# Design review: a minibinder for a Pseudonocardiaceae acyl carrier protein

The target is an acyl carrier protein from Pseudonocardiaceae.

Target sequence: MNAVVVERAGEIKELVCRVLEIEPEKVSDTDLFTDDLGADSMKLIELLANLEIEFDVEIDEDEIERLVNLRGVYDVLSAALDA

Starting binder sequence: QRLRPLSRAERIALFAEMAEEYGESEELKEYFRYFFFEGPPDASAAQYRKAARLIARLYRRGLLF

All structures and binding outcomes described here are computed, not measured.

## The helical face around target Ile45 and Ala49

The first variant carries p.Leu58Ile in binder helix 3, where leucine rests against target Ile45. Compared with the parent sequence, predicted binding is far worse. The variant has no reliable placement on the target. Isoleucine is just as hydrophobic but branches closer to the backbone, so shape or reach probably matters here. Leucine stays.

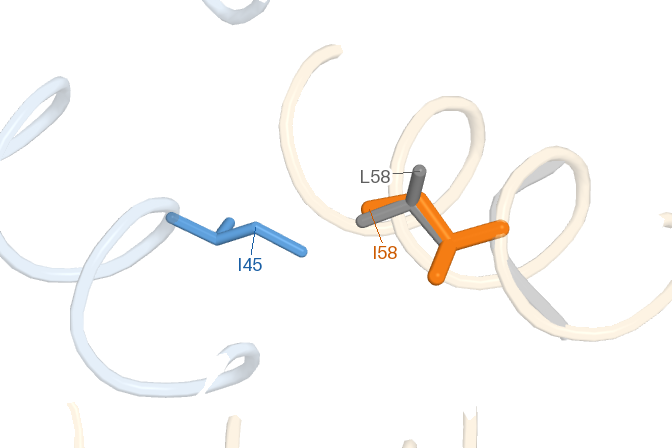
The p.Leu58Ile variant is laid onto the parent's pose beside target Ile45, with the old side chain gray, the new one orange and the target blue. These views use one predicted model apiece and draw its polar contacts as dashes; only those that persist from model to model count as bonds in the text.

The change p.Pro40Ile replaces a binder loop proline that only grazes target Glu46, Ala49, Asn50 and Ile53. Its modelled affinity, set against the parent sequence, comes out far behind, and it is dropped. Isoleucine settles on target Ala49, while binder Tyr34 and Gln47 lose hydrogen bonds to target Lys43 and Glu52, respectively. The larger side chain may disturb its neighbours, but packing is also gained elsewhere, and the contacts do not explain so large a loss.

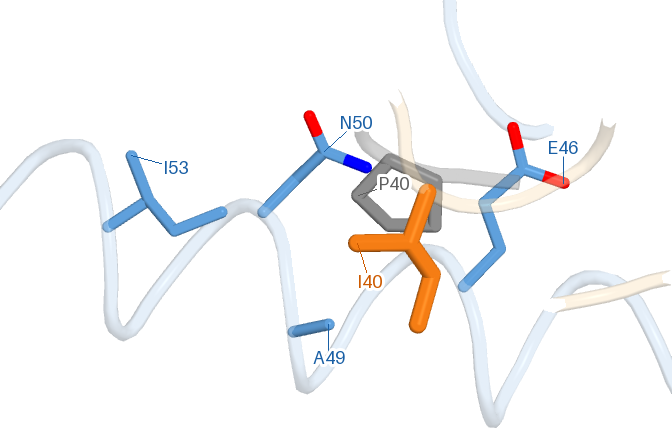
The p.Pro40Ile change is shown with target Glu46, Ala49, Asn50 and Ile53.

In helix 3, p.Lys50Thr replaces a lysine that forms a salt bridge with target Glu52, hydrogen-bonds to the Ile59 backbone and lies against Glu61. Of the two, variant and parent sequence, the variant is predicted to bind more weakly. Threonine touches target Ala49 and Glu52 in a shifted pose, and binder Tyr34 loses its hydrogen bonds to the target. A short, neutral side chain probably cannot supply the reach and charge this acidic site favors, so lysine is retained.

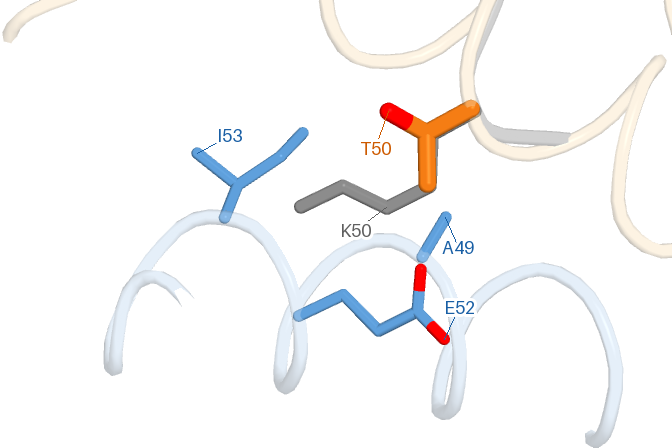
The p.Lys50Thr change appears with target Ala49, Glu52 and Ile53, the parent laid onto the new pose.

In helix 2, p.Phe35Asp replaces a ring lying across target Ile45 and Glu46. Relative to the parent sequence, it greatly weakens the computed association and is discarded. No dependable binding pose emerges. Aspartate would remove the cover over target Ile45 and put a negative charge beside Glu46, either of which could be costly.

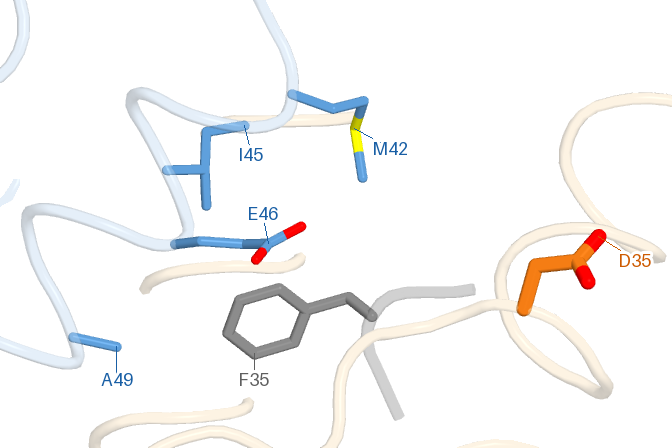
The p.Phe35Asp variant is laid onto the parent's pose near target Met42, Ile45, Glu46 and Ala49.

One variant combines p.Gln1Ile, p.Tyr34Glu, p.Leu54Tyr and p.Ile55Met. Binder Gln1 brushes target Asp56, and binder Tyr34 touches target Met42 and Glu46 while hydrogen-bonding to Lys43 and Glu46. Binder Leu54 meets target Ile45, Glu61 and Ile64, and binder Ile55 meets target Met42 and Ile45. Together, these changes in the binding region are predicted to strongly disfavor binding, so the parent sequence stands. The variant cannot be placed with confidence. Charge repulsion at binder position 34 and crowding at 54 are plausible causes, but neither is isolated.

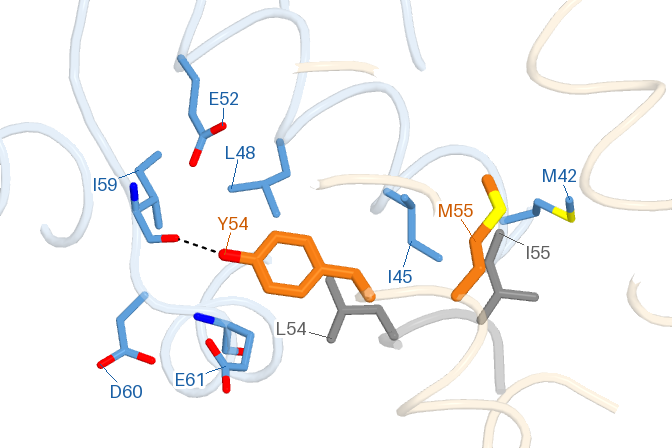
The p.Leu54Tyr and p.Ile55Met changes are shown among target residues including Met42, Ile45, Leu48 and Glu61.

## The acidic rim at target Asp56, Glu58 and Glu65

The changes p.Arg2Pro, p.Ile12Glu, p.Glu26Pro and p.Ala45Glu come together. Of the original binder residues, only Arg2 has a steady contact, a backbone hydrogen bond to target Asp56. The set is about neutral for predicted binding and is not adopted. Binder Pro2 just skims target Asp56, and the other three still make no lasting contact, which suggests that the lost bond contributes little.

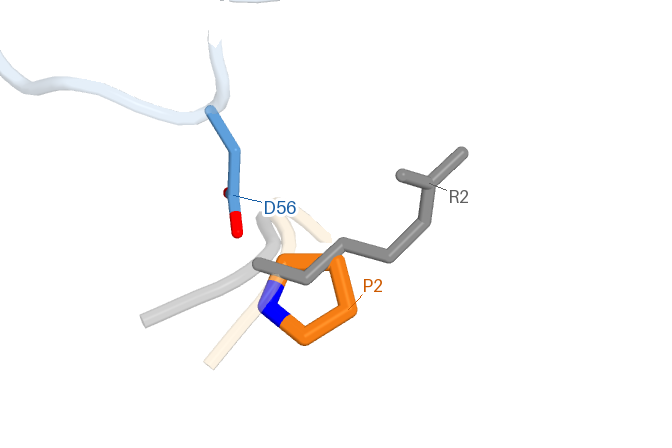
The p.Arg2Pro change is shown beside target Asp56.

In helix 3, p.Ala46Arg replaces an alanine with no stable target contact. Compared with the parent sequence, predicted binding is better. Arginine lies along target Glu58 and forms a salt bridge with it, so the gain likely comes from reaching a carboxylate that alanine cannot. This variant becomes the parent sequence.

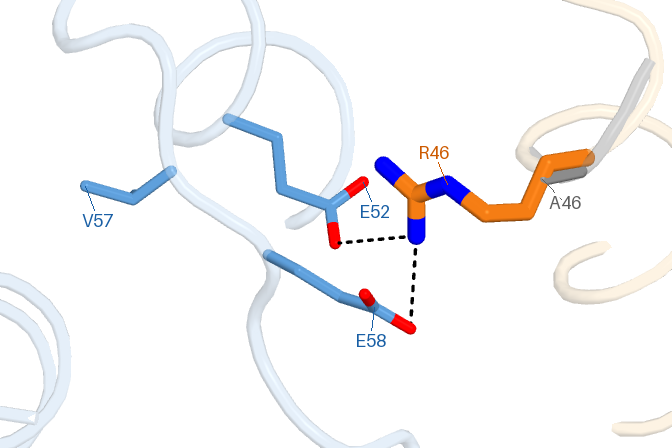
The p.Ala46Arg change is shown with target Glu52, Val57 and Glu58.

Farther along that helix, p.Arg61Glu reverses the charge of a residue paired with target Glu65. Its modelled affinity, set against the parent sequence, comes out about even. The salt bridge disappears and nothing replaces it. An ion pair at the edge of the site, where water competes for both charges, may be worth little. The parent keeps its arginine.

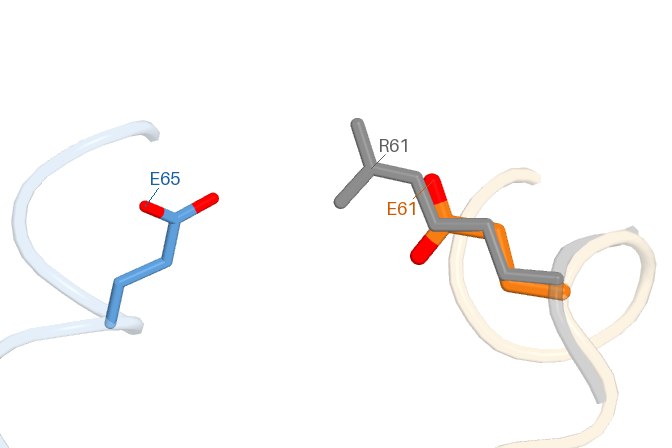
The p.Arg61Glu change is shown beside target Glu65.

## The packing surface from target Ser41 to Ile53

Another variant joins p.Arg2Pro, p.Ile12Glu, p.Gln47Leu and p.Phe65Gln. Binder Arg2 has its backbone bond to target Asp56, while binder Ile12 has no steady partner. Binder Gln47 hydrogen-bonds to target Glu52 and the Ala49 backbone and touches Ile53. Binder Phe65 rests on target Thr34 and Ser41, with a backbone hydrogen bond to the latter. Against the parent sequence, this variant is expected to bind more weakly, and it is set aside.

Binder Leu47 meets target Ala49, Asn50 and Ile53, but the other new residues make no steady contact. The pose shifts, costing binder Tyr34 its hydrogen bonds and binder Arg46 its packing against target Glu58. Losing the terminal ring may loosen that end of the binder, though the effects cannot be separated.

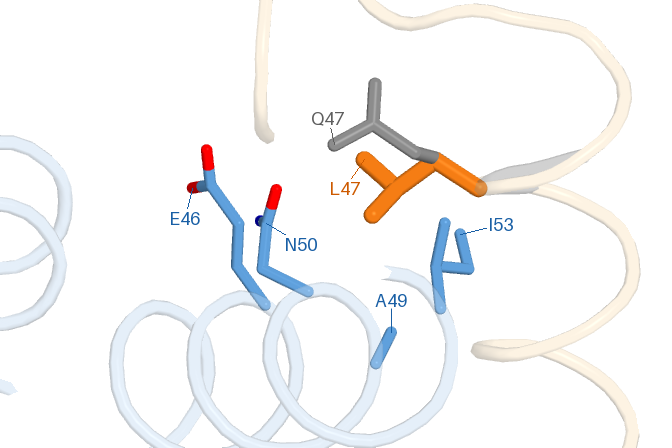
The p.Gln47Leu change appears with target Glu46, Ala49, Asn50 and Ile53, the parent laid onto the new pose.

The change p.Phe35Lys puts a positive charge where the binder's ring covers target Ile45 and Glu46. Relative to the parent sequence, it greatly weakens the predicted association and is not kept. As with aspartate, no reliable pose results. Since both charges fare badly, this position probably needs nonpolar bulk more than a partner for target Glu46.

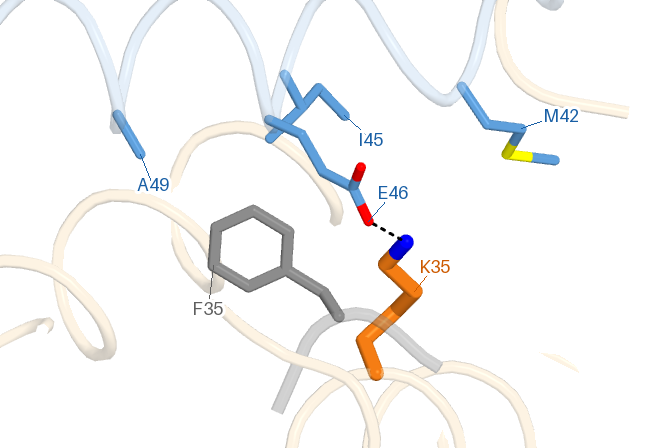
The p.Phe35Lys change is shown with target Met42, Ile45, Glu46 and Ala49.

The next variant carries p.Pro40Val, p.Asp42Asn, p.Gln47Leu and p.Leu58Phe. In the binder loop, Pro40 grazes the target helix and Asp42 leans on target Ile53. Binder Gln47 bonds to target Ala49 and Glu52 and touches Ile53, while binder Leu58 touches target Ile45. These changes in the binding region are predicted to strongly favor binding, and all four enter the parent sequence.

Binder Val40 sits against target Glu46 and Ala49, while binder Asn42 keeps only a glancing contact with target Ile53. Binder Leu47 covers target Ala49, Glu52 and Ile53, and binder Phe58 spans target Ser41, Ile45 and Ile64. Elsewhere, binder Phe35 reaches target Met42 and binder Arg57 gains a salt bridge to target Glu61, although binder Phe65 loses its backbone bond. Broader nonpolar packing is a likely reason, but no single change can take the credit. Leu47 also appears in a variant predicted to be weaker, so the accompanying changes matter.

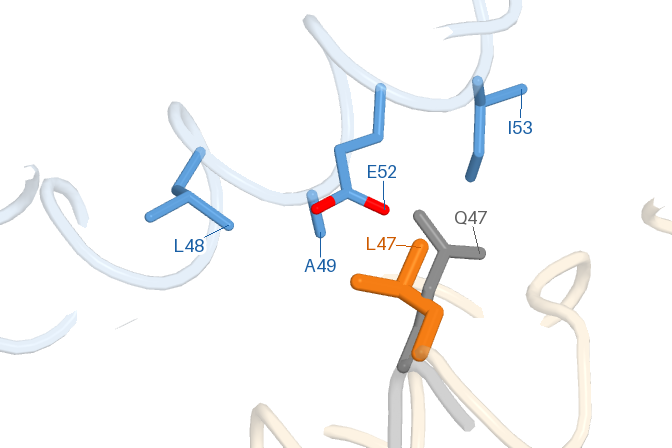
The p.Gln47Leu change is shown with target Leu48, Ala49, Glu52 and Ile53.

## Target Glu46 and the margins of the interface

At the end of binder helix 2, p.Gly39Ala adds a methyl group where glycine scarcely meets target Glu46. The change is about neutral for computed binding and is not carried forward. Alanine now rests on Glu46 while binder Val40 loses that contact, so one contact seems simply to replace another.

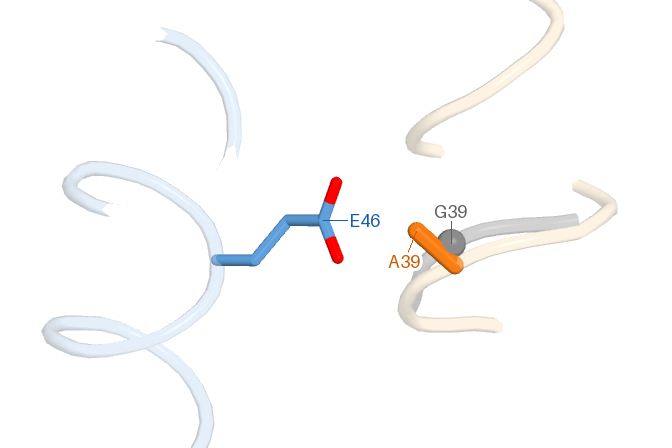
The p.Gly39Ala change is shown beside target Glu46.

The same p.Gly39Ala then comes with p.Arg8Glu, p.Phe15Val and p.Arg61Glu. Binder Arg8 and Phe15, in helix 1, have no steady target contact, while binder Gly39 skims target Glu46 and binder Arg61 pairs with target Glu65. Compared with the parent sequence, predicted binding is roughly equivalent, so the parent stays. Alanine takes over packing against target Glu46 from binder Tyr34 and Val40, and the helix 1 positions remain disengaged. The bridge to target Glu65 is lost, as is the one from binder Arg57 to target Glu61, suggesting that neither is essential.

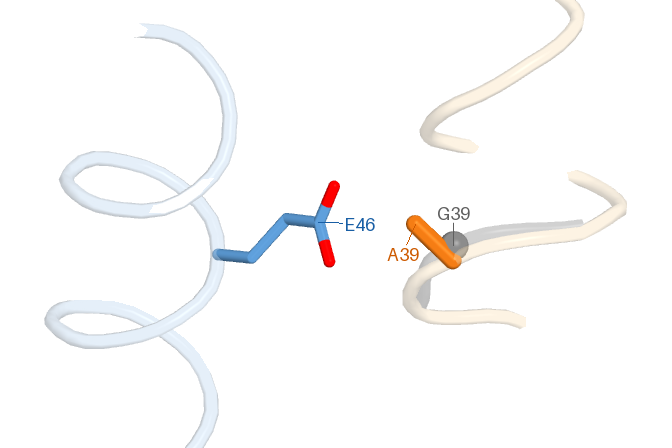
The p.Gly39Ala change in this combined variant is shown with target Glu46.

In helix 2, p.Glu27Arg reverses the charge of a binder residue with no lasting target contact. Its modelled affinity, set against the parent sequence, comes out about even, and glutamate stays. Arginine finds no partner either, and the losses of binder Arg46 packing and a binder Leu63 backbone bond have little apparent effect. Positive charge probably needs to be within reach of the target's acidic groups to help.

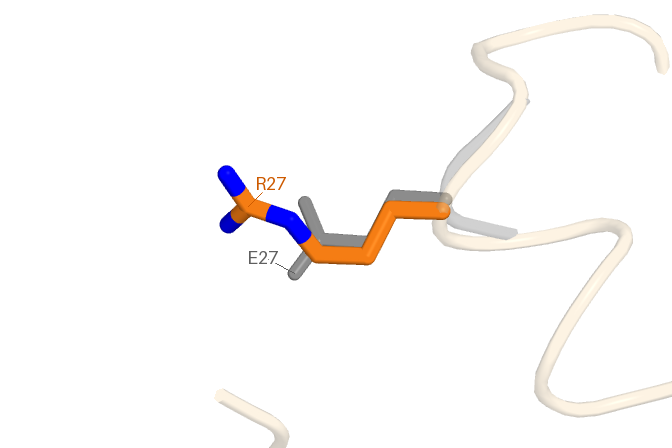
The p.Glu27Arg change is shown with no target residue close enough to draw.

## Binder helix 3 against target Glu52 and Glu61

A further variant combines p.Tyr34Asn, p.Lys50Phe, p.Arg53Lys and p.Arg57Asn. Binder Tyr34 hydrogen-bonds to target Glu46. Binder Lys50, Arg53 and Arg57 form salt bridges with target Glu52, with Glu61, and with both Glu61 and Asp62, respectively. Against the parent sequence, the variant is predicted to bind more weakly and is dropped.

Binder Phe50 lies against target Leu48 and Glu61, but the other three new residues have no steady contact, and binder Leu54 leaves target Ile45. New contacts, including a bridge from binder Arg46 to target Glu52, apparently fail to make up for the lost polar network. The cost of each change is unknown.

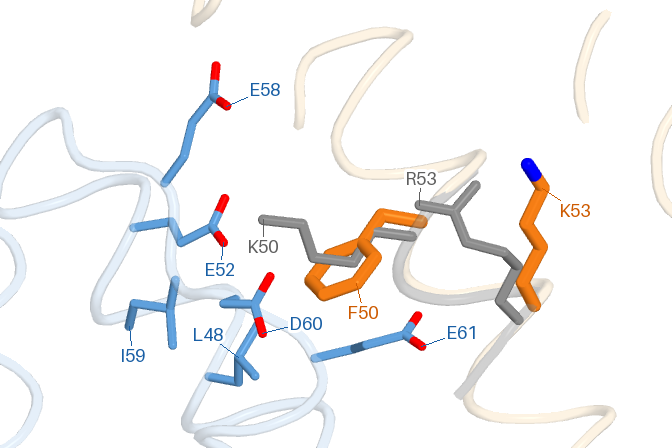
The p.Lys50Phe and p.Arg53Lys changes are shown among target residues including Leu48, Glu52 and Glu61.

The changes p.Leu47Lys, p.Lys50Arg, p.Leu54Ser and p.Leu64Tyr are made together. Binder Leu47 covers target Ala49, Glu52 and Ile53, and binder Lys50 holds target Glu52 and the Ile59 backbone. Binder Leu54 meets target Ile45, Glu61 and Ile64, while binder Leu64 rests on target Ser41 and Met42. Relative to the parent sequence, the set greatly weakens the modelled association and is not adopted. No trustworthy pose is found. Exchanging leucines for more polar side chains probably erodes the hydrophobic contact, though no one change can be blamed.

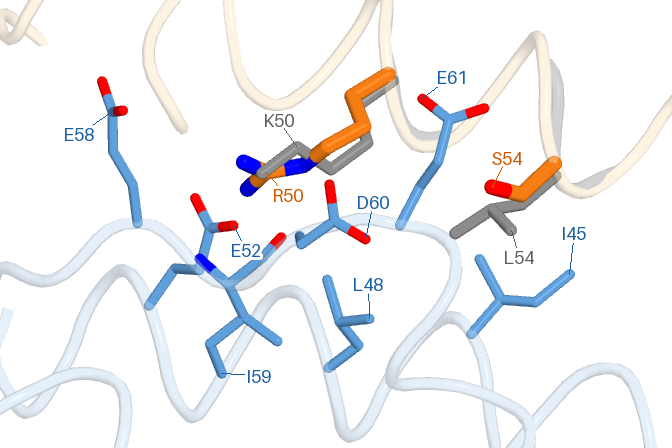
The p.Lys50Arg and p.Leu54Ser changes are laid onto the parent's pose near target residues including Ile45, Glu52, Ile59 and Glu61.

## The whole interface

The best design carries p.Pro40Val, p.Asp42Asn, p.Ala46Arg, p.Gln47Leu and p.Leu58Phe. It is predicted to bind far better than the starting design, with a confidently modelled interface.

Final binder sequence: QRLRPLSRAERIALFAEMAEEYGESEELKEYFRYFFFEGVPNASARLYRKAARLIARFYRRGLLF

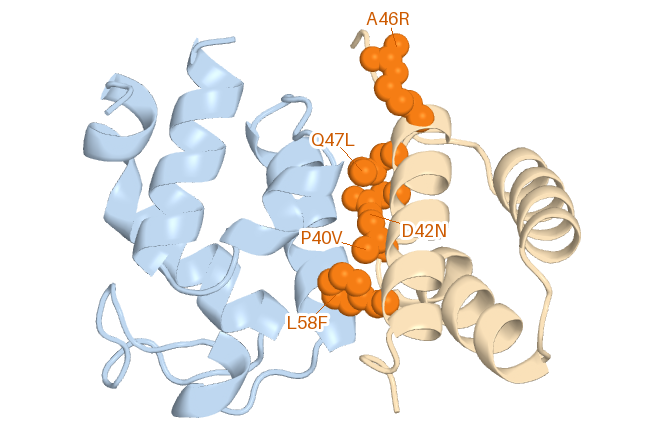
The final complex shows the target in pale blue, the binder in pale orange and the side chains that differ from the start as orange spheres.

The predictions favor a hydrophobic centre over target Met42, Ile45, Ala49 and Ile64, supplied by binder Phe35, Leu54, Ile55 and Phe58. Binder Val40 and Leu47 extend it toward target Ile53, although they and Phe58 are supported only as part of a group. Around this centre, the predictions favor long, positive side chains at binder positions 46 and 50, facing target Glu58 and Glu52. Binder Tyr34, Arg53 and Arg57 add polar contacts whose individual worth is untested, while binder positions 27 and 61 tolerate either charge.

The predictions argue against a charged residue at binder position 35, isoleucine at 40 or 58, and a short neutral residue such as threonine at 50. With less certainty, they also disfavor removing the aromatic rings at 34 and 65 or placing a polar side chain at 54.